Mutating a minibinder against a halobacterial output domain

The target is a halobacterial output domain-containing protein from unclassified Halobacteriales, possibly a single domain of it.

Target sequence: MSQSTTIRMSEFDVEGTEPLSRTIYGAVAEAKGVDPLDLAPLAQVIDCDSLDKFVAQSSDNVTFSIQFEYAGCRVTITETEISIDPKEDS

Starting binder sequence: HNKEKEEKRPIPGFYIMLPLPIKFKDKNGKIVEKEFVDEIGGGASITKKELKKLLELFLKIIKVRNEKKKFEKVKKEIEKEIKKIKERAKKENQ

Modelled complex:
């Protein structure tokens, strides 16, 4: 229950916002209670640049849901939030 | 030497869903509204290389969703790519 994490997408117009990969790294580390440096690189699981581009450029009244597994967590990305749900036995 | 193999490795537990509302004008100027739903997952694997191509096509169809000719062309490209992904995944399960 207290291990799940939800992060709202930024609404800033500044294009210098952090890559999704950095946000996902931090949220997964927090959900699992580990140092982010101990996590395997996210790029080994998914193409981070393609994901960033899709999320950044799809915001014209578009909804979507992207899900995958990373570091023992279920990661869900929508147009409004990133959700991290740790798996019990991972 | 394993970079090509890593690019072909399926993304664990992957699922994507894109319910896309569509509006375009017919020849009389009347607004026609539709919904285009594209999804992949639920047992079908996808690789990082395949996902990169698919996300590029999804961005393309979003941008042309109100231009009927361009929308239909990109829709066919997406259907072709999804068919290729499903055929590759099916061969790996045999």
């Amino acid at each position: 229950m207290s291990q799940s994490t939800t992060i709202r997408m930024s609404e800033f117009d500044v294009e210098g916002t952090e890559p999704l990969s950095r946000t996902i790294y931090g949220a997964v580390a927090e959900a699992k209670g580990v140092d982010p440096l101990d996590l395997a690189p996210l790029a080994q699981v998914i193409d981070c640049d393609s994901l960033d581009k899709f999320v950044a450029q799809s915001s014209d009244n578009v909804t979507f849901s992207i899900q995958f597994e990373y570091a023992g967590c279920r990661v869900t990305i929508t147009e409004t939030e990133i959700s991290i749900d740790p798996k019990e036995d991972s | 030497h394993n970079k090509e193999k890593e690019e072909k490795r399926p993304i664990p537990g992957f699922y994507i869903m894109l319910p896309l509302p569509i509006k375009f004008k017919d020849k009389n100027g009347k607004i026609v509204e539709k919904e285009f739903v594209d999804e992949i997952g639920g047992g079908a694997s996808i690789t990082k290389k395949e996902l990169k191509k698919l996300l590029e096509l999804f961005l393309k169809i979003i941008k042309v969703r109100n231009e009927k000719k361009k929308f239909e062309k990109v829709k066919k490209e997406i259907e072709k790519e999804i068919k290729k992904i499903k055929e590759r995944a099916k061969k790996e399960n045999q």

All structures and effects described here are model predictions, and none has been checked by experiment.

The first design carried Met17Leu in the binder's first strand, where methionine made a backbone hydrogen bond with the target's Ser65. The variant was predicted to bind about as well as the start. Leucine kept the bond, probably because it involves only main-chain atoms. The mutation was not kept.

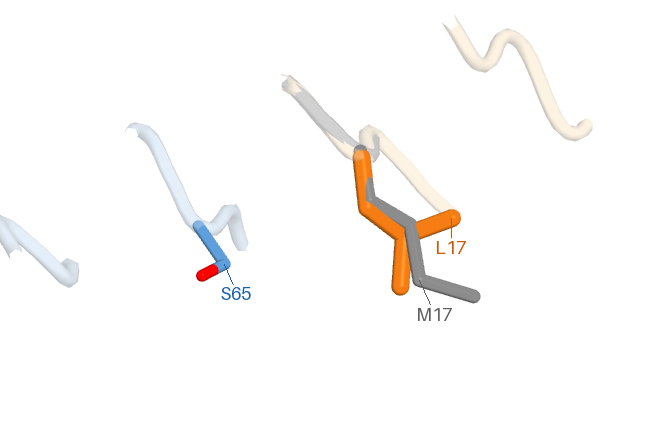
Met17Leu beside the target's Ser65, with the old side chain gray, the new one orange and target residues blue. In every panel, a dashed line is a polar contact in that particular model; the discussion ignores those that don't recur across predictions.

Leu59Phe, in the binder's second helix, replaced a leucine resting against the target's Lys53, Phe54 and Gln57. Placed in the starting design, it seemed unfavorable to predicted binding and was dropped. Of those partners phenylalanine kept only Gln57, suggesting that its rigid ring fitted this surface poorly.

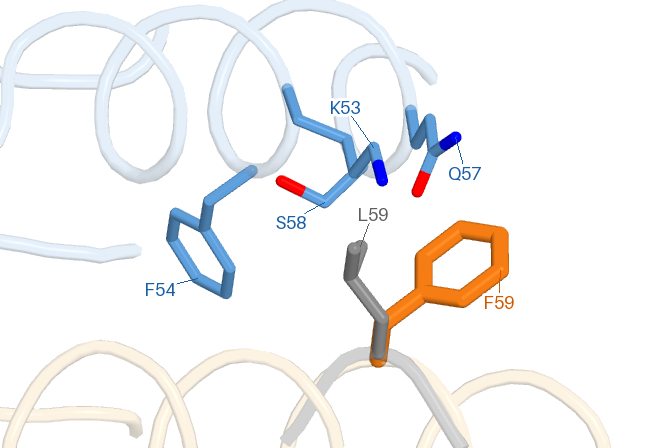
Leu59Phe with the target's Lys53, Phe54, Gln57 and Ser58.

Phe14Leu changed a binder loop residue that lay against the target's Ile66. On its own, it appeared to disfavor binding strongly in the model and was discarded. Leucine met the target's Phe68 instead, and the binder's Pro12 lost its backbone hydrogen bond with the target's Glu69. The branched side chain may have shifted the loop, at a cost that new contacts farther along the strand did not repay.

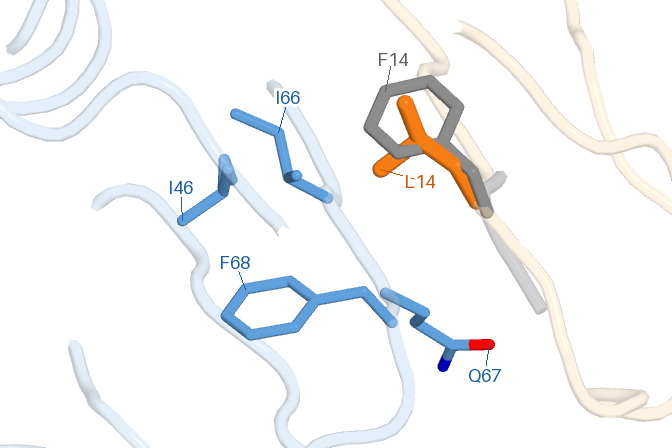
Phe14Leu with the target's Ile66, Gln67 and Phe68.

Met17Lys returned to the methionine whose backbone paired with the target's Ser65. It left predicted binding basically unchanged and was not kept. The bond survived even with a charged side chain, again suggesting that the backbone mattered most here.

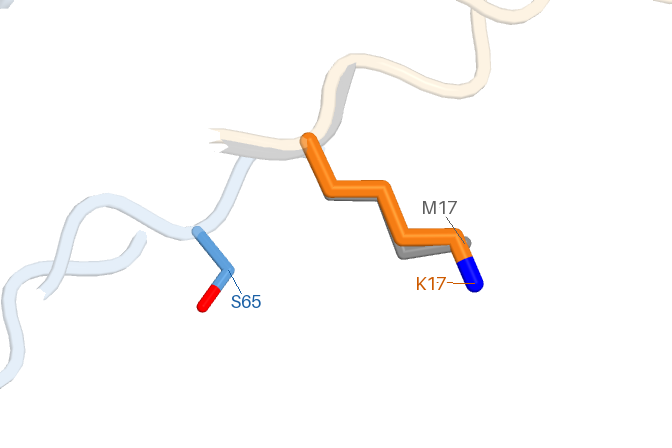
Met17Lys beside the target's Ser65.

Arg65Lys altered a binder loop residue that only grazed the target's Val62. The variant was expected to bind about equally well, and arginine stayed. Lysine brushed the target's Asn61 instead, so one marginal contact apparently replaced another.

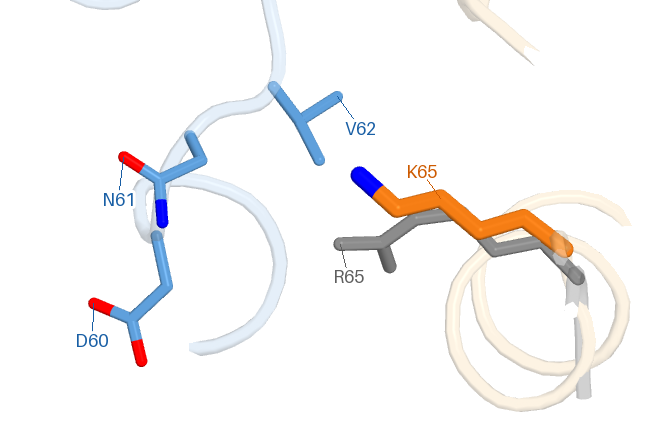
Arg65Lys with the target's Asp60, Asn61 and Val62.

Lys48Pro, in the second helix, replaced a lysine that hydrogen-bonded to the backbone of the target's Ala43 and lay along Val45 and Ile46. It seemed highly unfavorable to predicted binding and was rejected. Proline touched only the target's Asp47. Elsewhere, the binder's Pro12, Phe58 and Leu59 lost their respective links to the target's Glu69, Phe54 and Lys53. Proline has neither lysine's reach nor its hydrogen-bond donor, and it may also have changed how the helix sat.

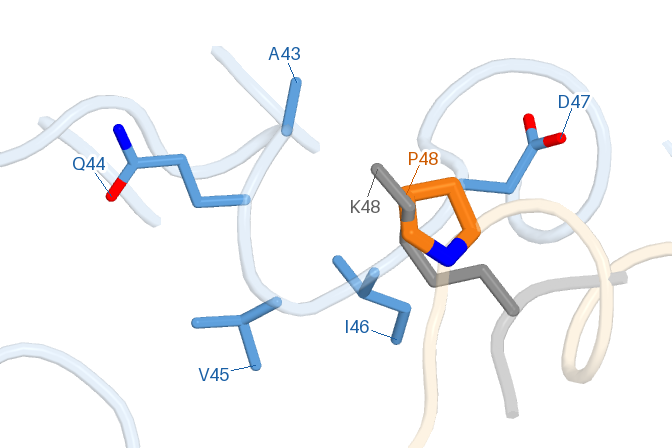
Lys48Pro with the target's stretch from Ala43 to Asp47.

Ala44Ile enlarged a binder loop residue that had no lasting contact with the target. By itself, it appeared neutral for modelled binding and was set aside. Isoleucine made no lasting contact either, so the added bulk presumably had nothing to grip.

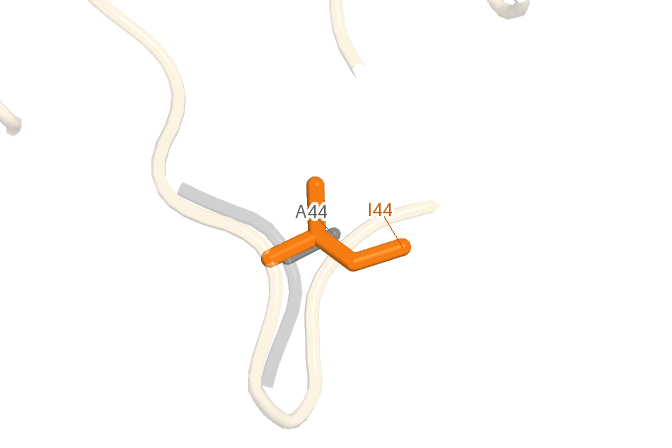
Ala44Ile, with no target residue near enough to draw.

Ile11Tyr changed a binder loop residue in light contact with the target's Val45, Ile46 and Phe68. It pushed predicted binding downward and was dropped. Tyrosine settled against the target's Val45, Ile46 and Asp47, but the binder's Lys48 and Lys52 lost touch with the target's Ile46 and Ser50, respectively, and the Pro12 backbone bond disappeared. The large ring probably gained its contacts by displacing existing ones.

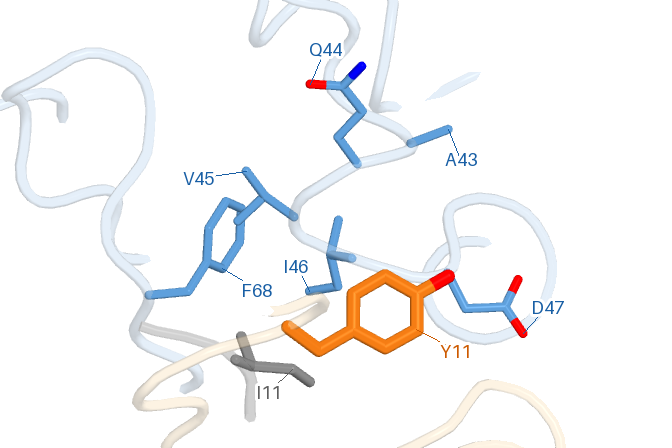
Ile11Tyr with the target's Val45, Ile46, Asp47 and Phe68.

Ile62Asn, in the second helix, replaced an isoleucine lying against the target's Val62. The variant was predicted to bind less well, so isoleucine stayed. Asparagine still reached that valine, but a polar amide is likely a poorer partner for a hydrophobic side chain.

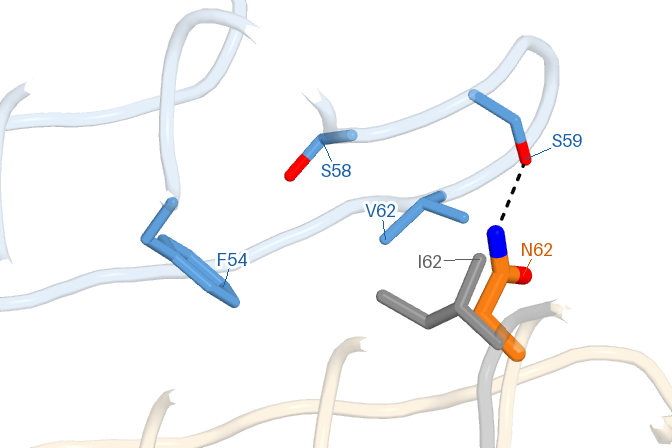
Ile62Asn with the target's Phe54, Ser58, Ser59 and Val62.

Ile16Leu altered a residue of the first strand that leaned on the target's Ile66. It seemed inconsequential for computed binding and was not kept. Leucine held the same contact, so either aliphatic shape apparently served.

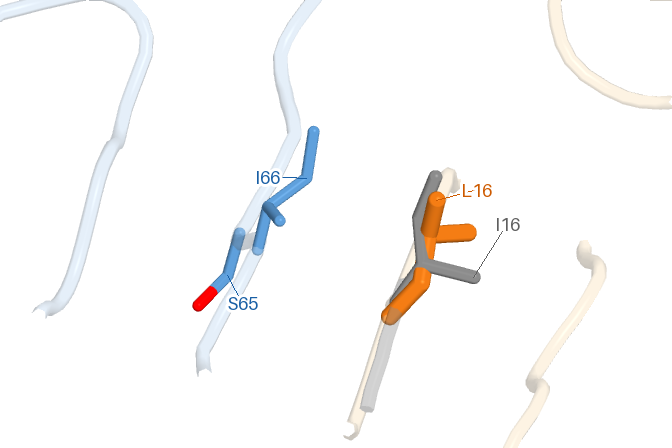
Ile16Leu with the target's Ser65 and Ile66.

Pro12Glu changed the binder loop residue whose backbone hydrogen-bonded to the target's Glu69. Taken alone, it appeared neutral in the predictions, and proline remained. Glutamate preserved the bond while bringing a negative charge near Glu69. Any repulsion seems to have been small, perhaps because flexible side chains can turn apart.

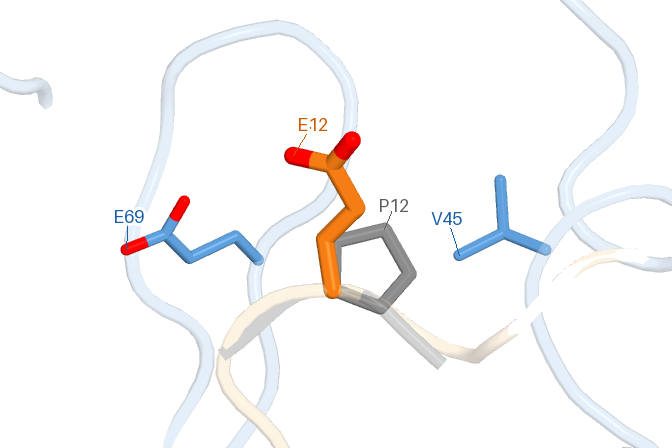
Pro12Glu with the target's Val45 and Glu69.

Phe58Lys removed a ring in the second helix that rested on the target's Phe54. Predicted binding basically did not move, and the mutation was set aside. Lysine only skimmed Phe54. The contacts do not explain why giving up the aromatic pairing cost so little.

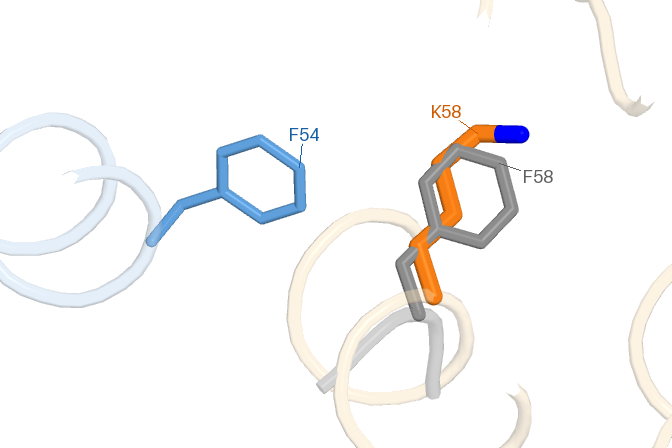
Phe58Lys beside the target's Phe54.

Pro19Arg, in the first strand, replaced a proline that made only faint contact with the target's Thr63. The variant was predicted to bind better and became the best design so far. Arginine lay against Thr63 and formed a backbone-to-backbone hydrogen bond with it. The binder's Met17 and Pro21 gained contacts with the target's Phe64 and Asn61, while its Phe14 and Leu20 loosened from the target's Ile66 and Val62. Proline lacks a backbone NH, so replacing it probably let the strand pairing extend. Whether arginine's charge helped was not isolated.

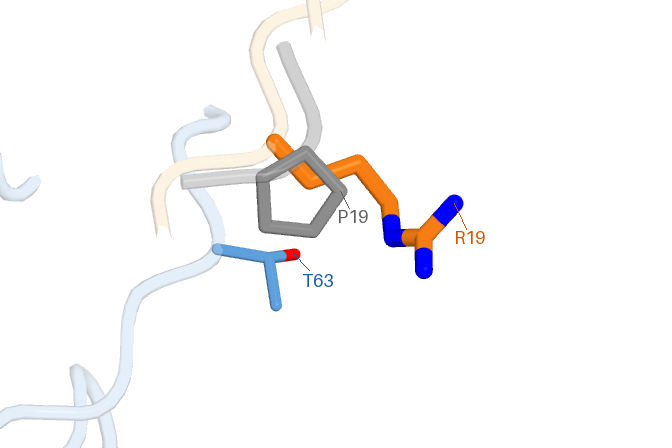
Pro19Arg beside the target's Thr63.

With Arg19 in place, Leu59Lys revisited the binder leucine touching the target's Lys53, Phe54 and Gln57. Added to the best design so far, it seemed inconsequential for predicted binding and was not kept. Lysine lost Lys53 but retained Phe54 and Gln57, hydrogen-bonding to the latter's backbone. Its flexible chain may have followed the surface better than phenylalanine's ring had.

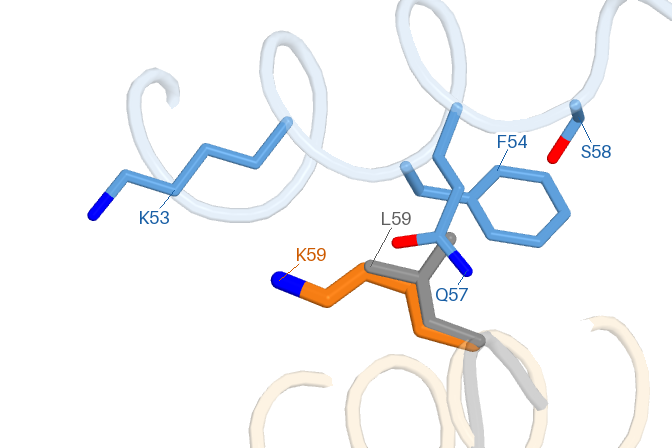
Leu59Lys with the target's Lys53, Phe54, Gln57 and Ser58.

Leu59Ile changed the same leucine, again starting from contacts with the target's Lys53, Phe54 and Gln57. It appeared neutral for modelled binding, and leucine stayed. Isoleucine kept all those partners. Both tolerated replacements had preserved contact with Phe54, which may be what this position needed.

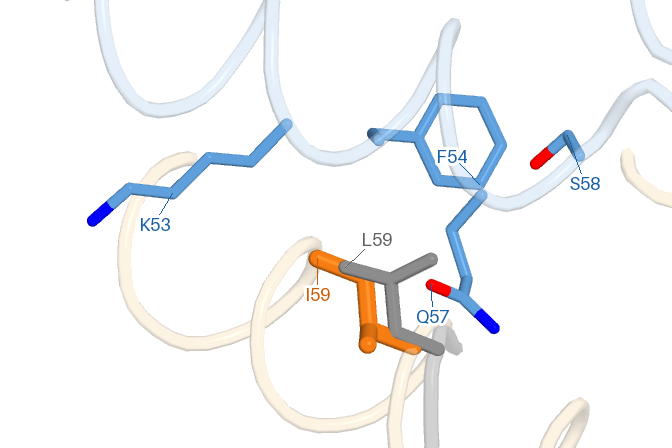
Leu59Ile with the target's Lys53, Phe54, Gln57 and Ser58.

Phe14Ala shortened the binder's loop phenylalanine, which by now only brushed the target's Ile66, Gln67 and Phe68. It pushed predicted binding upward and joined Pro19Arg in the best design so far. Alanine itself just grazed Gln67 and Phe68, and the gains came elsewhere. The binder's Pro12 settled against the target's Glu69, its Lys52 formed a salt bridge with the target's Asp47, and its Ile62 reached the target's Phe54. The binder's Arg65 lost a hydrogen bond to the backbone of the target's Asp60. A small side chain may have let the binder seat more closely, which leucine had not allowed, although leucine was tried before Arg19 was present.

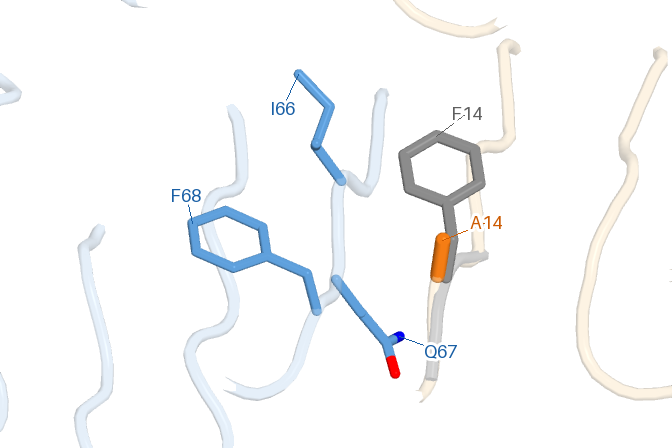
Phe14Ala with the target's Ile66, Gln67 and Phe68.

Glu67Asp shortened a binder loop residue with no persistent target contact. The variant was expected to bind about as well as the best design so far and was not kept. Aspartate also stayed clear of the target, and the loss of a distant contact between the binder's Glu6 and the target's Gln44 apparently mattered little.

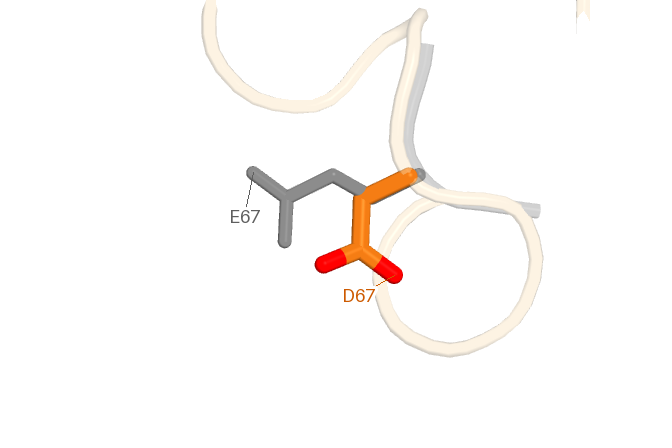
Glu67Asp, with no target residue near enough to draw.

Ile40Val trimmed a residue in the binder's second strand that did not steadily touch the target. It seemed inconsequential for predicted binding, and isoleucine remained. Valine likewise made no lasting contact, and as another beta-branched residue it probably suited the strand equally well.

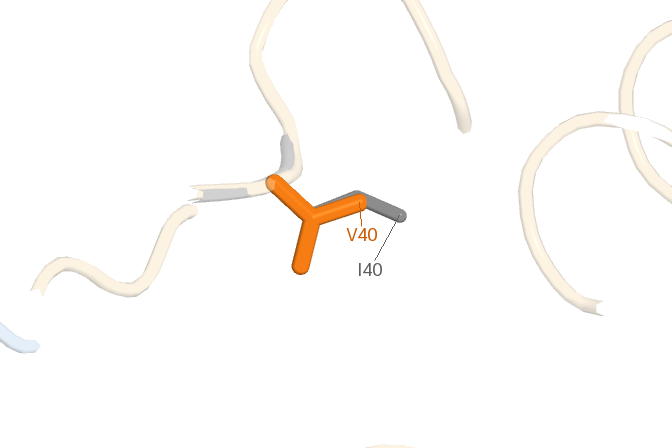
Ile40Val, with no target residue near enough to draw.

The best design overall carried Pro19Arg and Phe14Ala. It was predicted to bind far better than the start, with a confidently modelled interface.

Final binder sequence: HNKEKEEKRPIPGAYIMLRLPIKFKDKNGKIVEKEFVDEIGGGASITKKELKKLLELFLKIIKVRNEKKKFEKVKKEIEKEIKKIKERAKKENQ

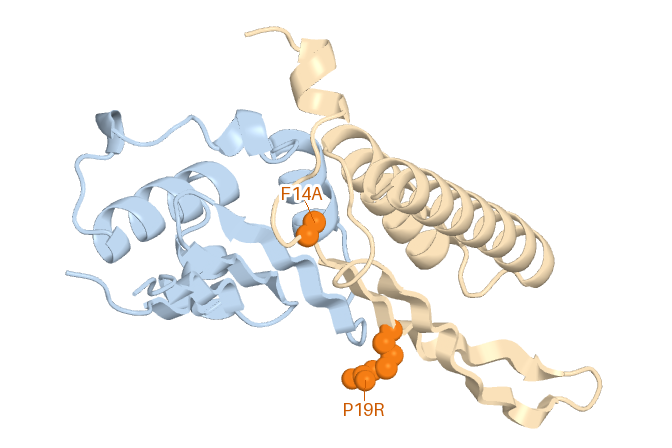
The final complex, with the target pale blue, the binder pale orange and the side chains that differ from the start as orange spheres.

Against this target, the predictions favor a binder that pairs its backbone with the target's Thr63, Ser65, Gln67 and Glu69, here through binder positions 19, 17, 15 and 12. Side chains could vary at 12 and 17, while position 19 did better with a residue able to donate a backbone hydrogen bond. Position 14 favored a small side chain, and position 16 accepted either isoleucine or leucine against the target's Ile66.

The predictions also favor a helix covering the target's Phe54 and Val62, here through binder positions 55, 58, 59 and 62. Position 62 preferred a hydrophobic side chain and 59 a non-aromatic one, while 58 tolerated losing its ring. The binder's Lys48 and Lys52 supplied long, positively charged side chains suited to the target's Ala43 backbone and Asp47. The models argue against proline at binder positions 19 and 48, large rings at 11 and 59, leucine at 14 and asparagine at 62. The mutations tried away from the interface brought no predicted gain.